# Fitting a helical minibinder to an RT0821/Lpp0805 family protein

The surface covered by the starting binder was a largely hydrophobic patch, assembled from helices, strands and loops and bordered by lysines. It belonged to an RT0821/Lpp0805 family surface protein from Cupriavidus, and the binder was an 81-residue miniprotein.

Target sequence: MTSRNLLTALALCATLSGVTTPVDAYFEHPLSGTVIGSMNKTEKDELLRAVNGVLDDGADRTAVPWSYPATGSRTEIKGKLTPIKSTTDQGQSCRQLNIRLQRAQKSGNWTGWFCKQSDGRWLSRKVPN

Starting binder: EEEELEESLYEFAAQINSSSEEEKKEEMKKSFKAYLKLVEKFAEEIEDEEERRNFILYQLDKFFFIFIFYYPDLDFEFEIQ

All structures and binding effects here came from computer prediction, with no laboratory measurement behind them. Each mutant was compared with the parent sequence, meaning the best design up to that point.

## Helix 3 and the edges of the patch

The first mutant combined A13E, L57I and L74I. Binder A13 had grazed target S124, L57 had rested on target P30, and the backbone of L74 had hydrogen-bonded to target K44. Predicted binding was essentially unchanged, and the parent sequence stayed. E13 and I57 kept the same partners while I74 merely brushed K44, suggesting that the hydrogen bond was dispensable.

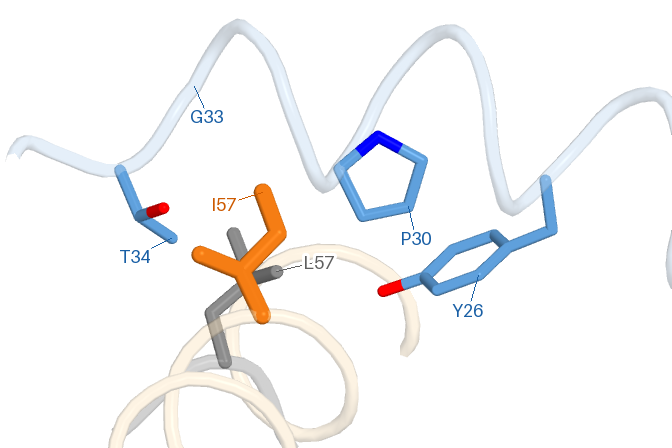
L57I beside target Y26, P30, G33 and T34, with the old side chain in gray, the new one in orange and target residues in blue. These views use one predicted model apiece and draw its polar contacts as dashes; a bond that most other predictions lack is treated as absent in the text.

L60V shortened a leucine that only skimmed target P30 and L31. It scored level with the parent sequence and was set aside. The binder shifted to put V60 against target T34, but lost contacts with target G108 and L123, perhaps an even trade.

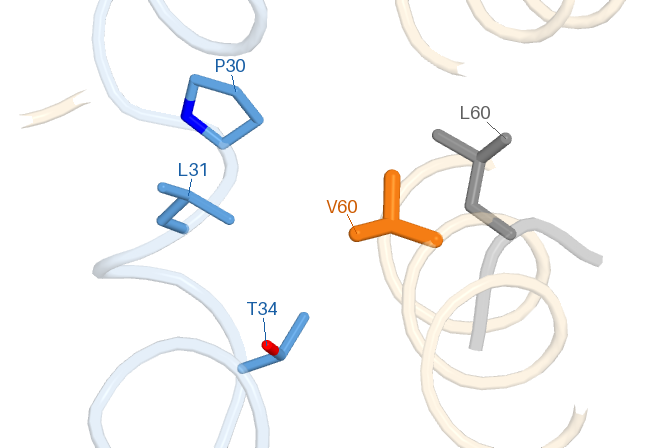
L60V with target P30, L31 and T34.

N17L replaced a loop asparagine in faint contact with target L123. The prediction hardly moved, so asparagine stayed. In a shifted pose the leucine did pack against L123, a natural hydrophobic pairing that apparently added little.

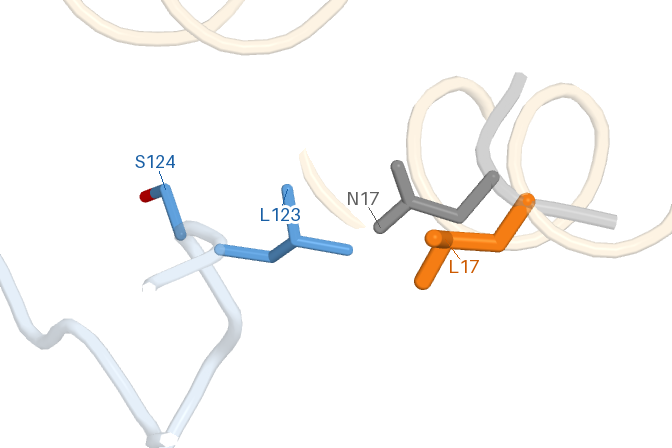
N17L with target L123 and S124.

Next came F65M with I80G. Binder F65 had nestled among target I36, I99, L101, G108 and W110, whereas I80 had no stable partner. There was no predicted gain or loss, and neither was kept. Methionine retained all those neighbors except G108, G80 brushed target F27, and helix 2 reached target Y26 and F27.

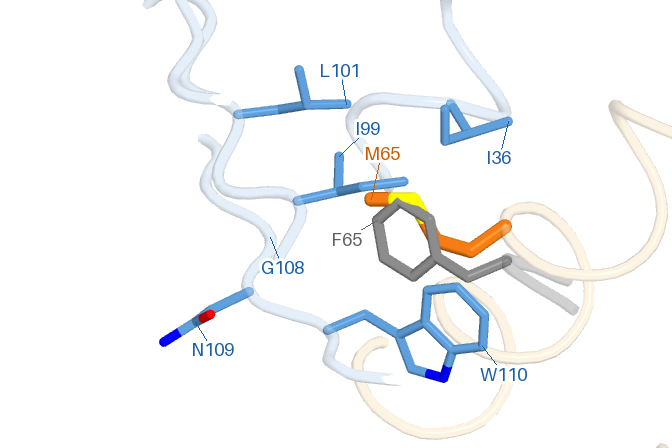
F65M among target I36, I99, L101, G108, N109 and W110.

F65M was then tried alone in the same pocket. It too scored alongside the parent sequence and was dropped. The pose moved, with M65 touching target I36, I99 and W110 and binder I80 meeting target L31. A long, flexible hydrophobic side chain could evidently stand in for the ring.

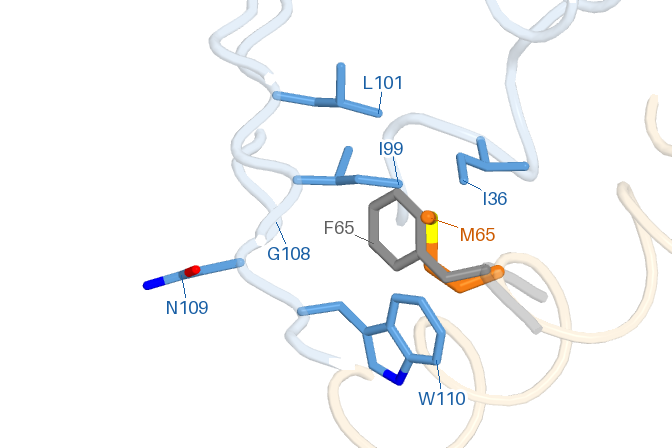
F65M as a single replacement, near target I36, I99, L101 and W110.

Y58M and D73Q removed a glancing contact with target N109 and a salt bridge to target K41, respectively. Predicted binding held steady, and the parent sequence remained. Neither new residue found a lasting partner, though new helix 2 contacts with target V23 and F27 in the shifted pose may have compensated.

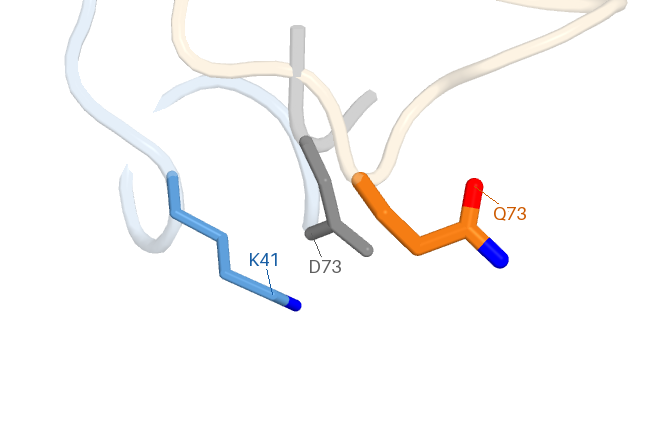
D73Q with target K41.

Y58S put a small polar residue in place of the same tyrosine beside target N109. Again the predicted effect was negligible, and it was not adopted. The pose shifted and serine made no steady contact, so the ring had probably contributed little.

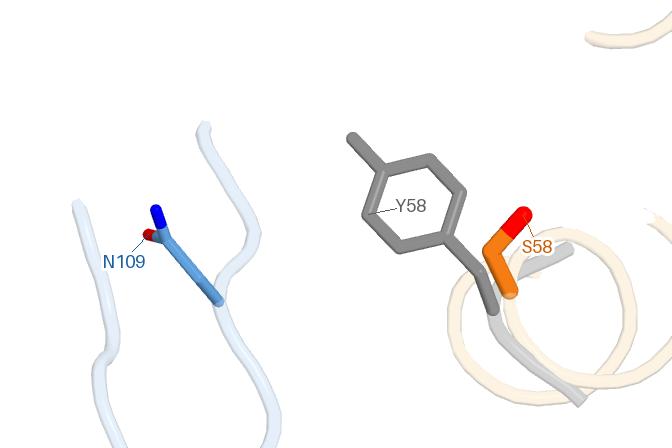
Y58S with target N109.

A13S and E77D altered residues that lightly touched target S124 and L31, respectively. The mutant tied with the parent sequence and went no further. Both light contacts survived a change of pose, although binder F65 left target G108. Both positions seemed peripheral in this arrangement.

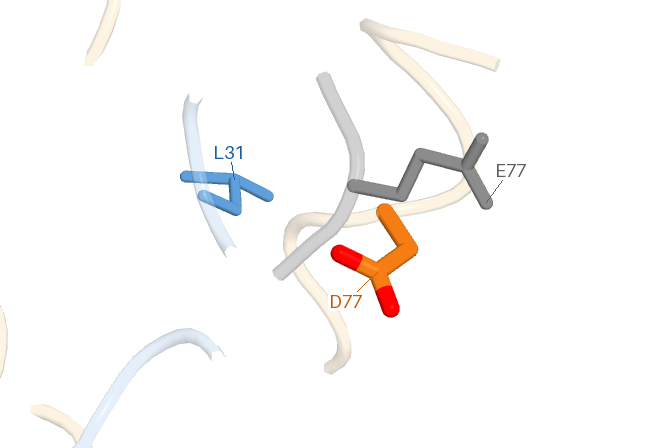
E77D near target L31, with the old binder overlaid on the new pose.

## The contacts along the target's strands

D61E, Y70K and F78L arrived together. Binder D61 had lain against target T34, Y70 had packed on target L123 and hydrogen-bonded to the S124 backbone, and F78 had covered target L31. The result was a large predicted gain, and this mutant became the parent sequence.

As the binder repositioned, E61 kept T34, reached target G108 and hydrogen-bonded to the backbone of target N109. K70 barely met its old partners and L78 lost L31, but binder F69 formed a backbone-to-backbone hydrogen bond with S124. Binder P72 also gained L123, and binder F32 gained target P30. Glutamate's extra reach and the new seating were plausible causes, though no replacement was isolated.

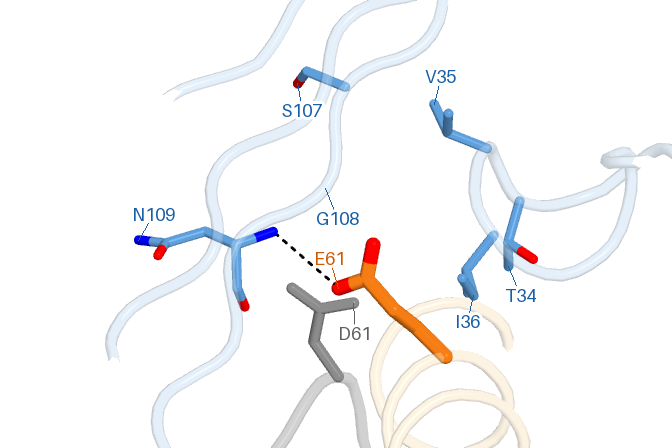
D61E with target T34, V35, I36, S107, G108 and N109.

The following mutant carried K70F, P72E and L78F. Binder K70 had grazed target L123 and S124, P72 had packed against target L48 and L123, and L78 had been free. Predicted binding was weaker, so all three were discarded. In an altered pose, F70 met L123 and F78 regained target L31, but E72 only brushed target K41. Trading a rigid, nonpolar proline between two leucines for a charge may have outweighed the added rings.

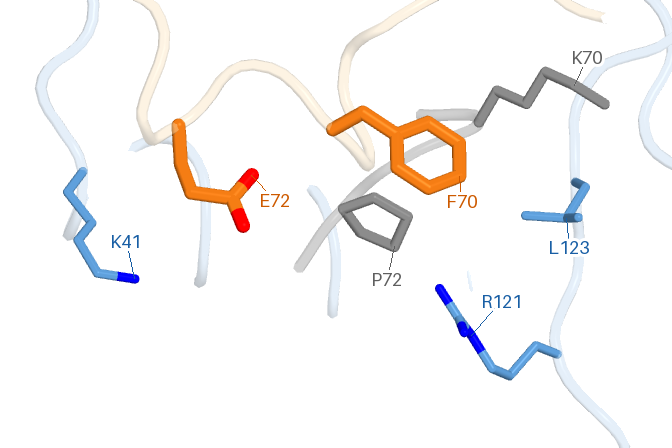
P72E and K70F with target K41, R121 and L123, the old binder superimposed on the new pose.

Y10D and L57A shrank a tyrosine lying along target R125 and K126 and a leucine resting on target G33. This mutant scored far below the parent sequence and was rejected. D10 formed a salt bridge to K126 and A57 touched target P30, but the binder moved, losing E7's bridge to K126 and E61's contact with target G108. The new charge pair seemingly could not make up for the lost packing.

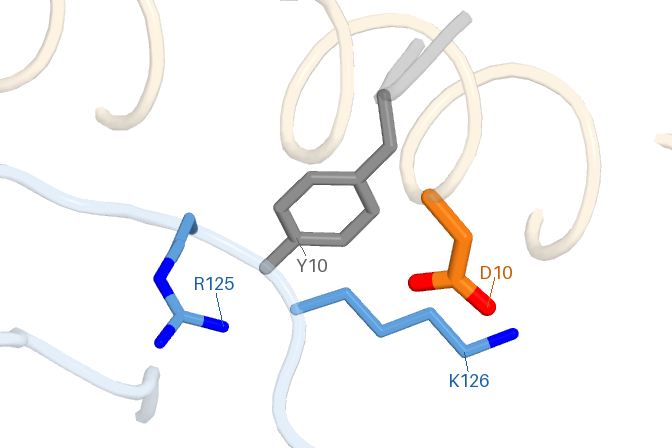
Y10D with target R125 and K126.

I68V, D75E and E77A came next. Binder I68 had packed against target I36 and K44, D75 had skimmed target K41, and E77 had no steady partner. A large predicted loss ruled the set out. V68 kept both neighbors and the other two made no lasting contact, so local changes explained little. Farther away, binder F32 lost target P30, E61 lost target G108, and F69 lost its hydrogen bond to target S124.

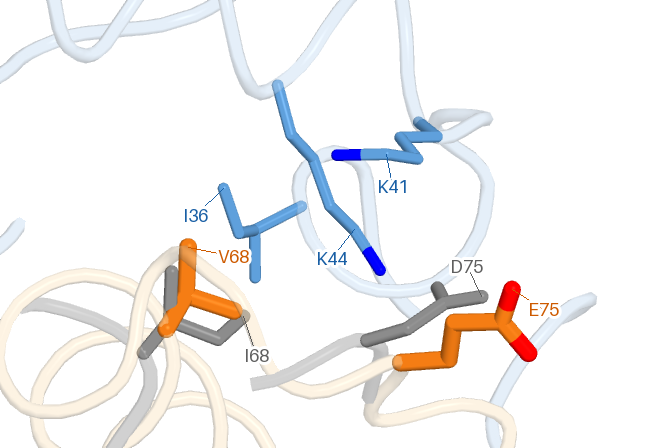
I68V and D75E with target I36, K41 and K44.

## Helix 2 and its neighbors

E40R was paired with L60F. Binder E40 had touched target V23, while L60 had no persistent contact. The pair was predicted to boost binding and became the new parent sequence. R40 formed a salt bridge with target D24 and leaned on F27, while F60 packed against target Y26, F27 and P30. Binder V39, R52 and R53 joined the same patch. A positive charge beside aspartate and a ring among rings both made chemical sense, but their shares could not be separated.

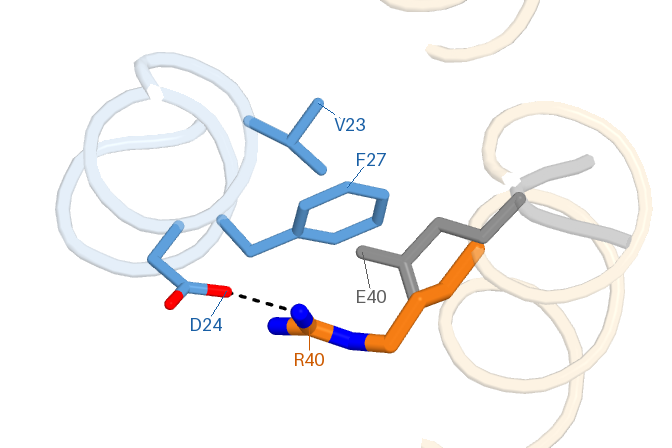
E40R with target V23, D24 and F27.

E77D returned on its own, now shortening a glutamate that rested against target N40. This time predicted binding was weaker, and glutamate stayed. Aspartate made no steady contact, although binder I66 gained a backbone hydrogen bond to target S124. Length probably mattered here because the position had acquired a closer contact than in the earlier, neutral test.

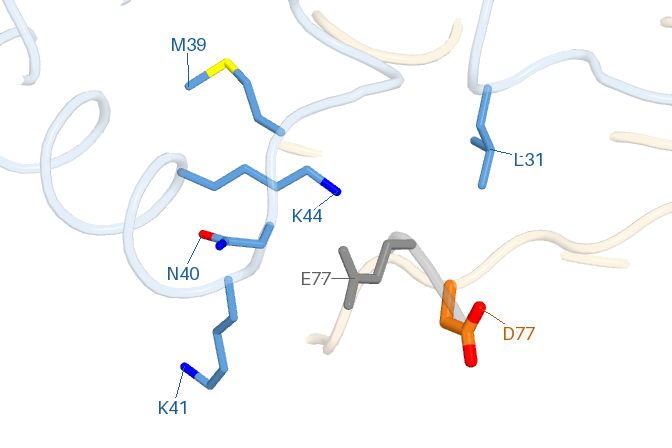
E77D with target L31, M39, N40, K41 and K44.

F32V and L57V reduced two hydrophobic residues, the first packed on target P30 and the second on target Y26 and G33. They were predicted to diminish binding sharply and were not retained. V32 lost contact, V57 only grazed target G33 and T34, and binder R40's bridge to target D24 disappeared. The valines were likely too short to support this side of the interface.

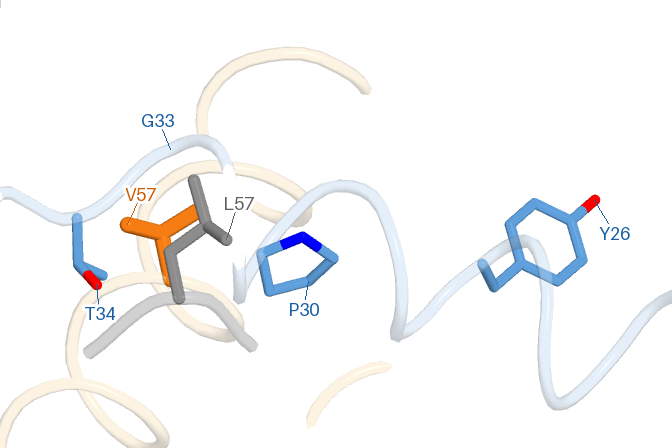
L57V with target Y26, P30, G33 and T34.

E50V changed a helix 3 residue with no stable target contact. Predicted binding stayed about the same, as did the parent sequence. Valine found no partner either, consistent with a position outside the interface.

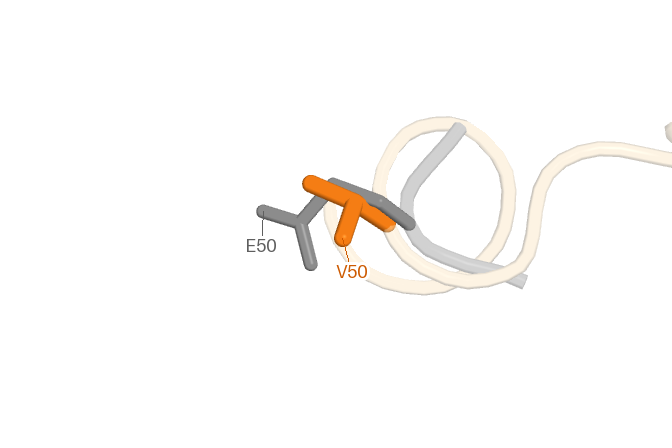
E50V, with no target residue near enough to draw.

## Helix 4 and the central pocket

E77R reversed the charge of the glutamate beside target N40. The mutant scored far below the parent sequence and was abandoned. Arginine touched target L31 and N40, yet binder R53, E61 and F69 all lost hydrogen bonds. Repulsion from the nearby target K41 and K44 may have unsettled the interface.

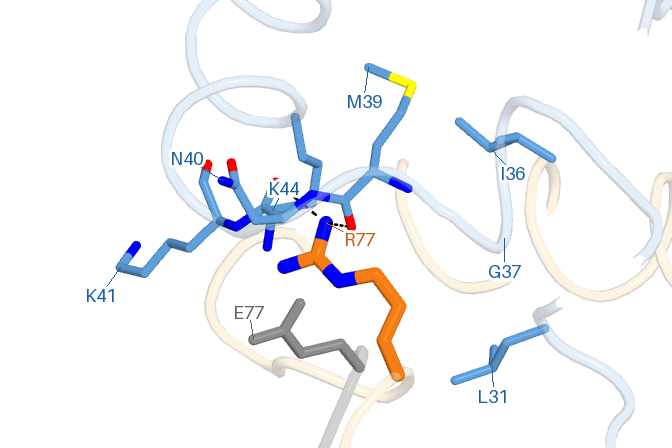
E77R with target L31, N40, K41 and K44.

E7Y, F32I and F65A were tested together. Binder E7 had formed a salt bridge with target K126, F32 had covered target P30, and F65 had sat among target I36, I99, L101 and W110. Predicted binding was much weaker, and the parent sequence stood. Y7 packed on K126, I32 lost contact, and A65 retained only W110. Unlike methionine, alanine presumably left the pocket underfilled, though the other replacements could have shared the blame.

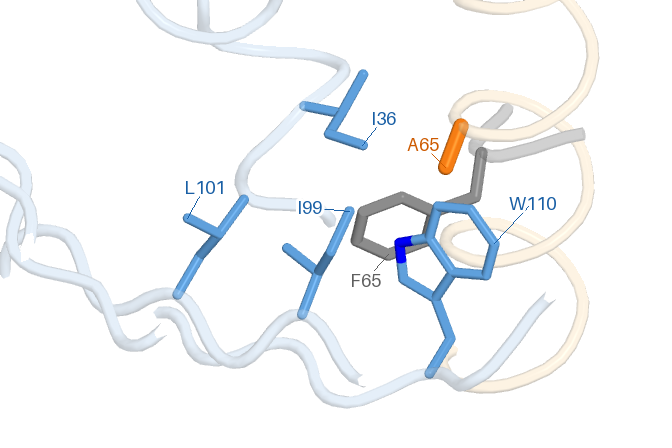
F65A with target I36, I99, L101 and W110.

E79S replaced a helix 4 glutamate that had no steady target partner. It brought a predicted gain and was kept. Serine made no lasting contact either, but binder F76 settled against target L31. The benefit may have been indirect, and the contacts left its cause unclear.

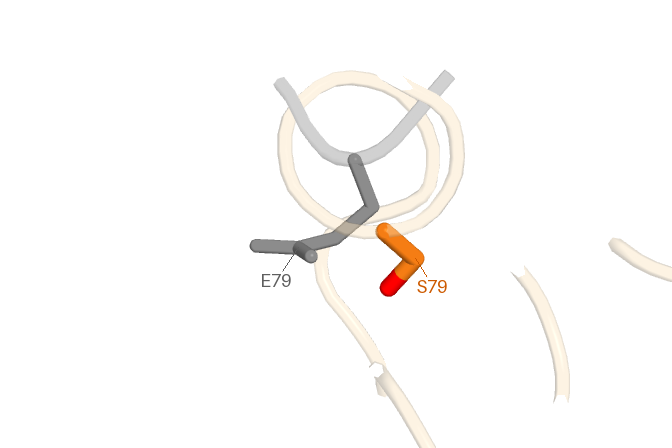
E79S, with no target residue within drawing range.

## The interface as a whole

That mutant was the best overall. Carrying E40R, L60F, D61E, Y70K, F78L and E79S, it scored far above the start and had a confidently predicted interface.

Final binder: EEEELEESLYEFAAQINSSSEEEKKEEMKKSFKAYLKLVRKFAEEIEDEEERRNFILYQFEKFFFIFIFKYPDLDFELSIQ

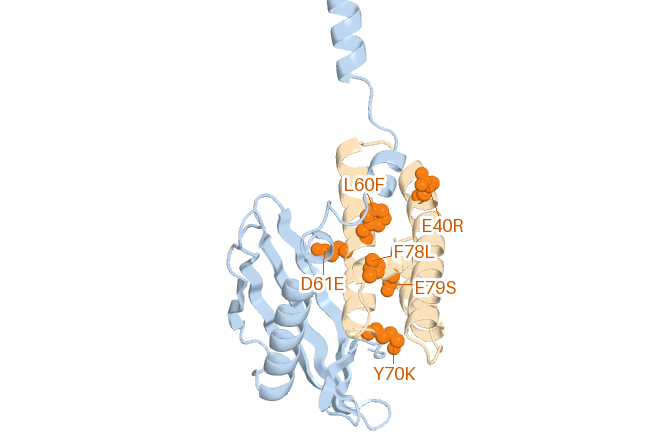
The final complex, with the target in pale blue, the binder in pale orange and side chains that differ from the start as orange spheres.

The predictions favored a hydrophobic face on binder helix 3. F64 covered target P30, L31, I36 and G37, while F69 lay against target L47, L48, V51, I99 and F114. Position 65 suited a large nonpolar side chain, phenylalanine or methionine, against target I36, I99 and W110. Binder F32, I56, L57 and F60 extended the packing across the target's stretch from V23 to T34, with Y10 and P72 holding the margins.

Around that core, the favored design had arginine at 40 for target D24, glutamate at 61 to reach the target N109 backbone, and glutamate at 77, which ended in a salt bridge with target K44. Binder F69 also paired its backbone with target S124.

The clearest thing the predictions argued against was shortening E77 or reversing its charge in the later pose. Combined replacements also cautioned against shrinking binder Y10, F32 or L57, putting alanine at 65, or placing a charge at 72.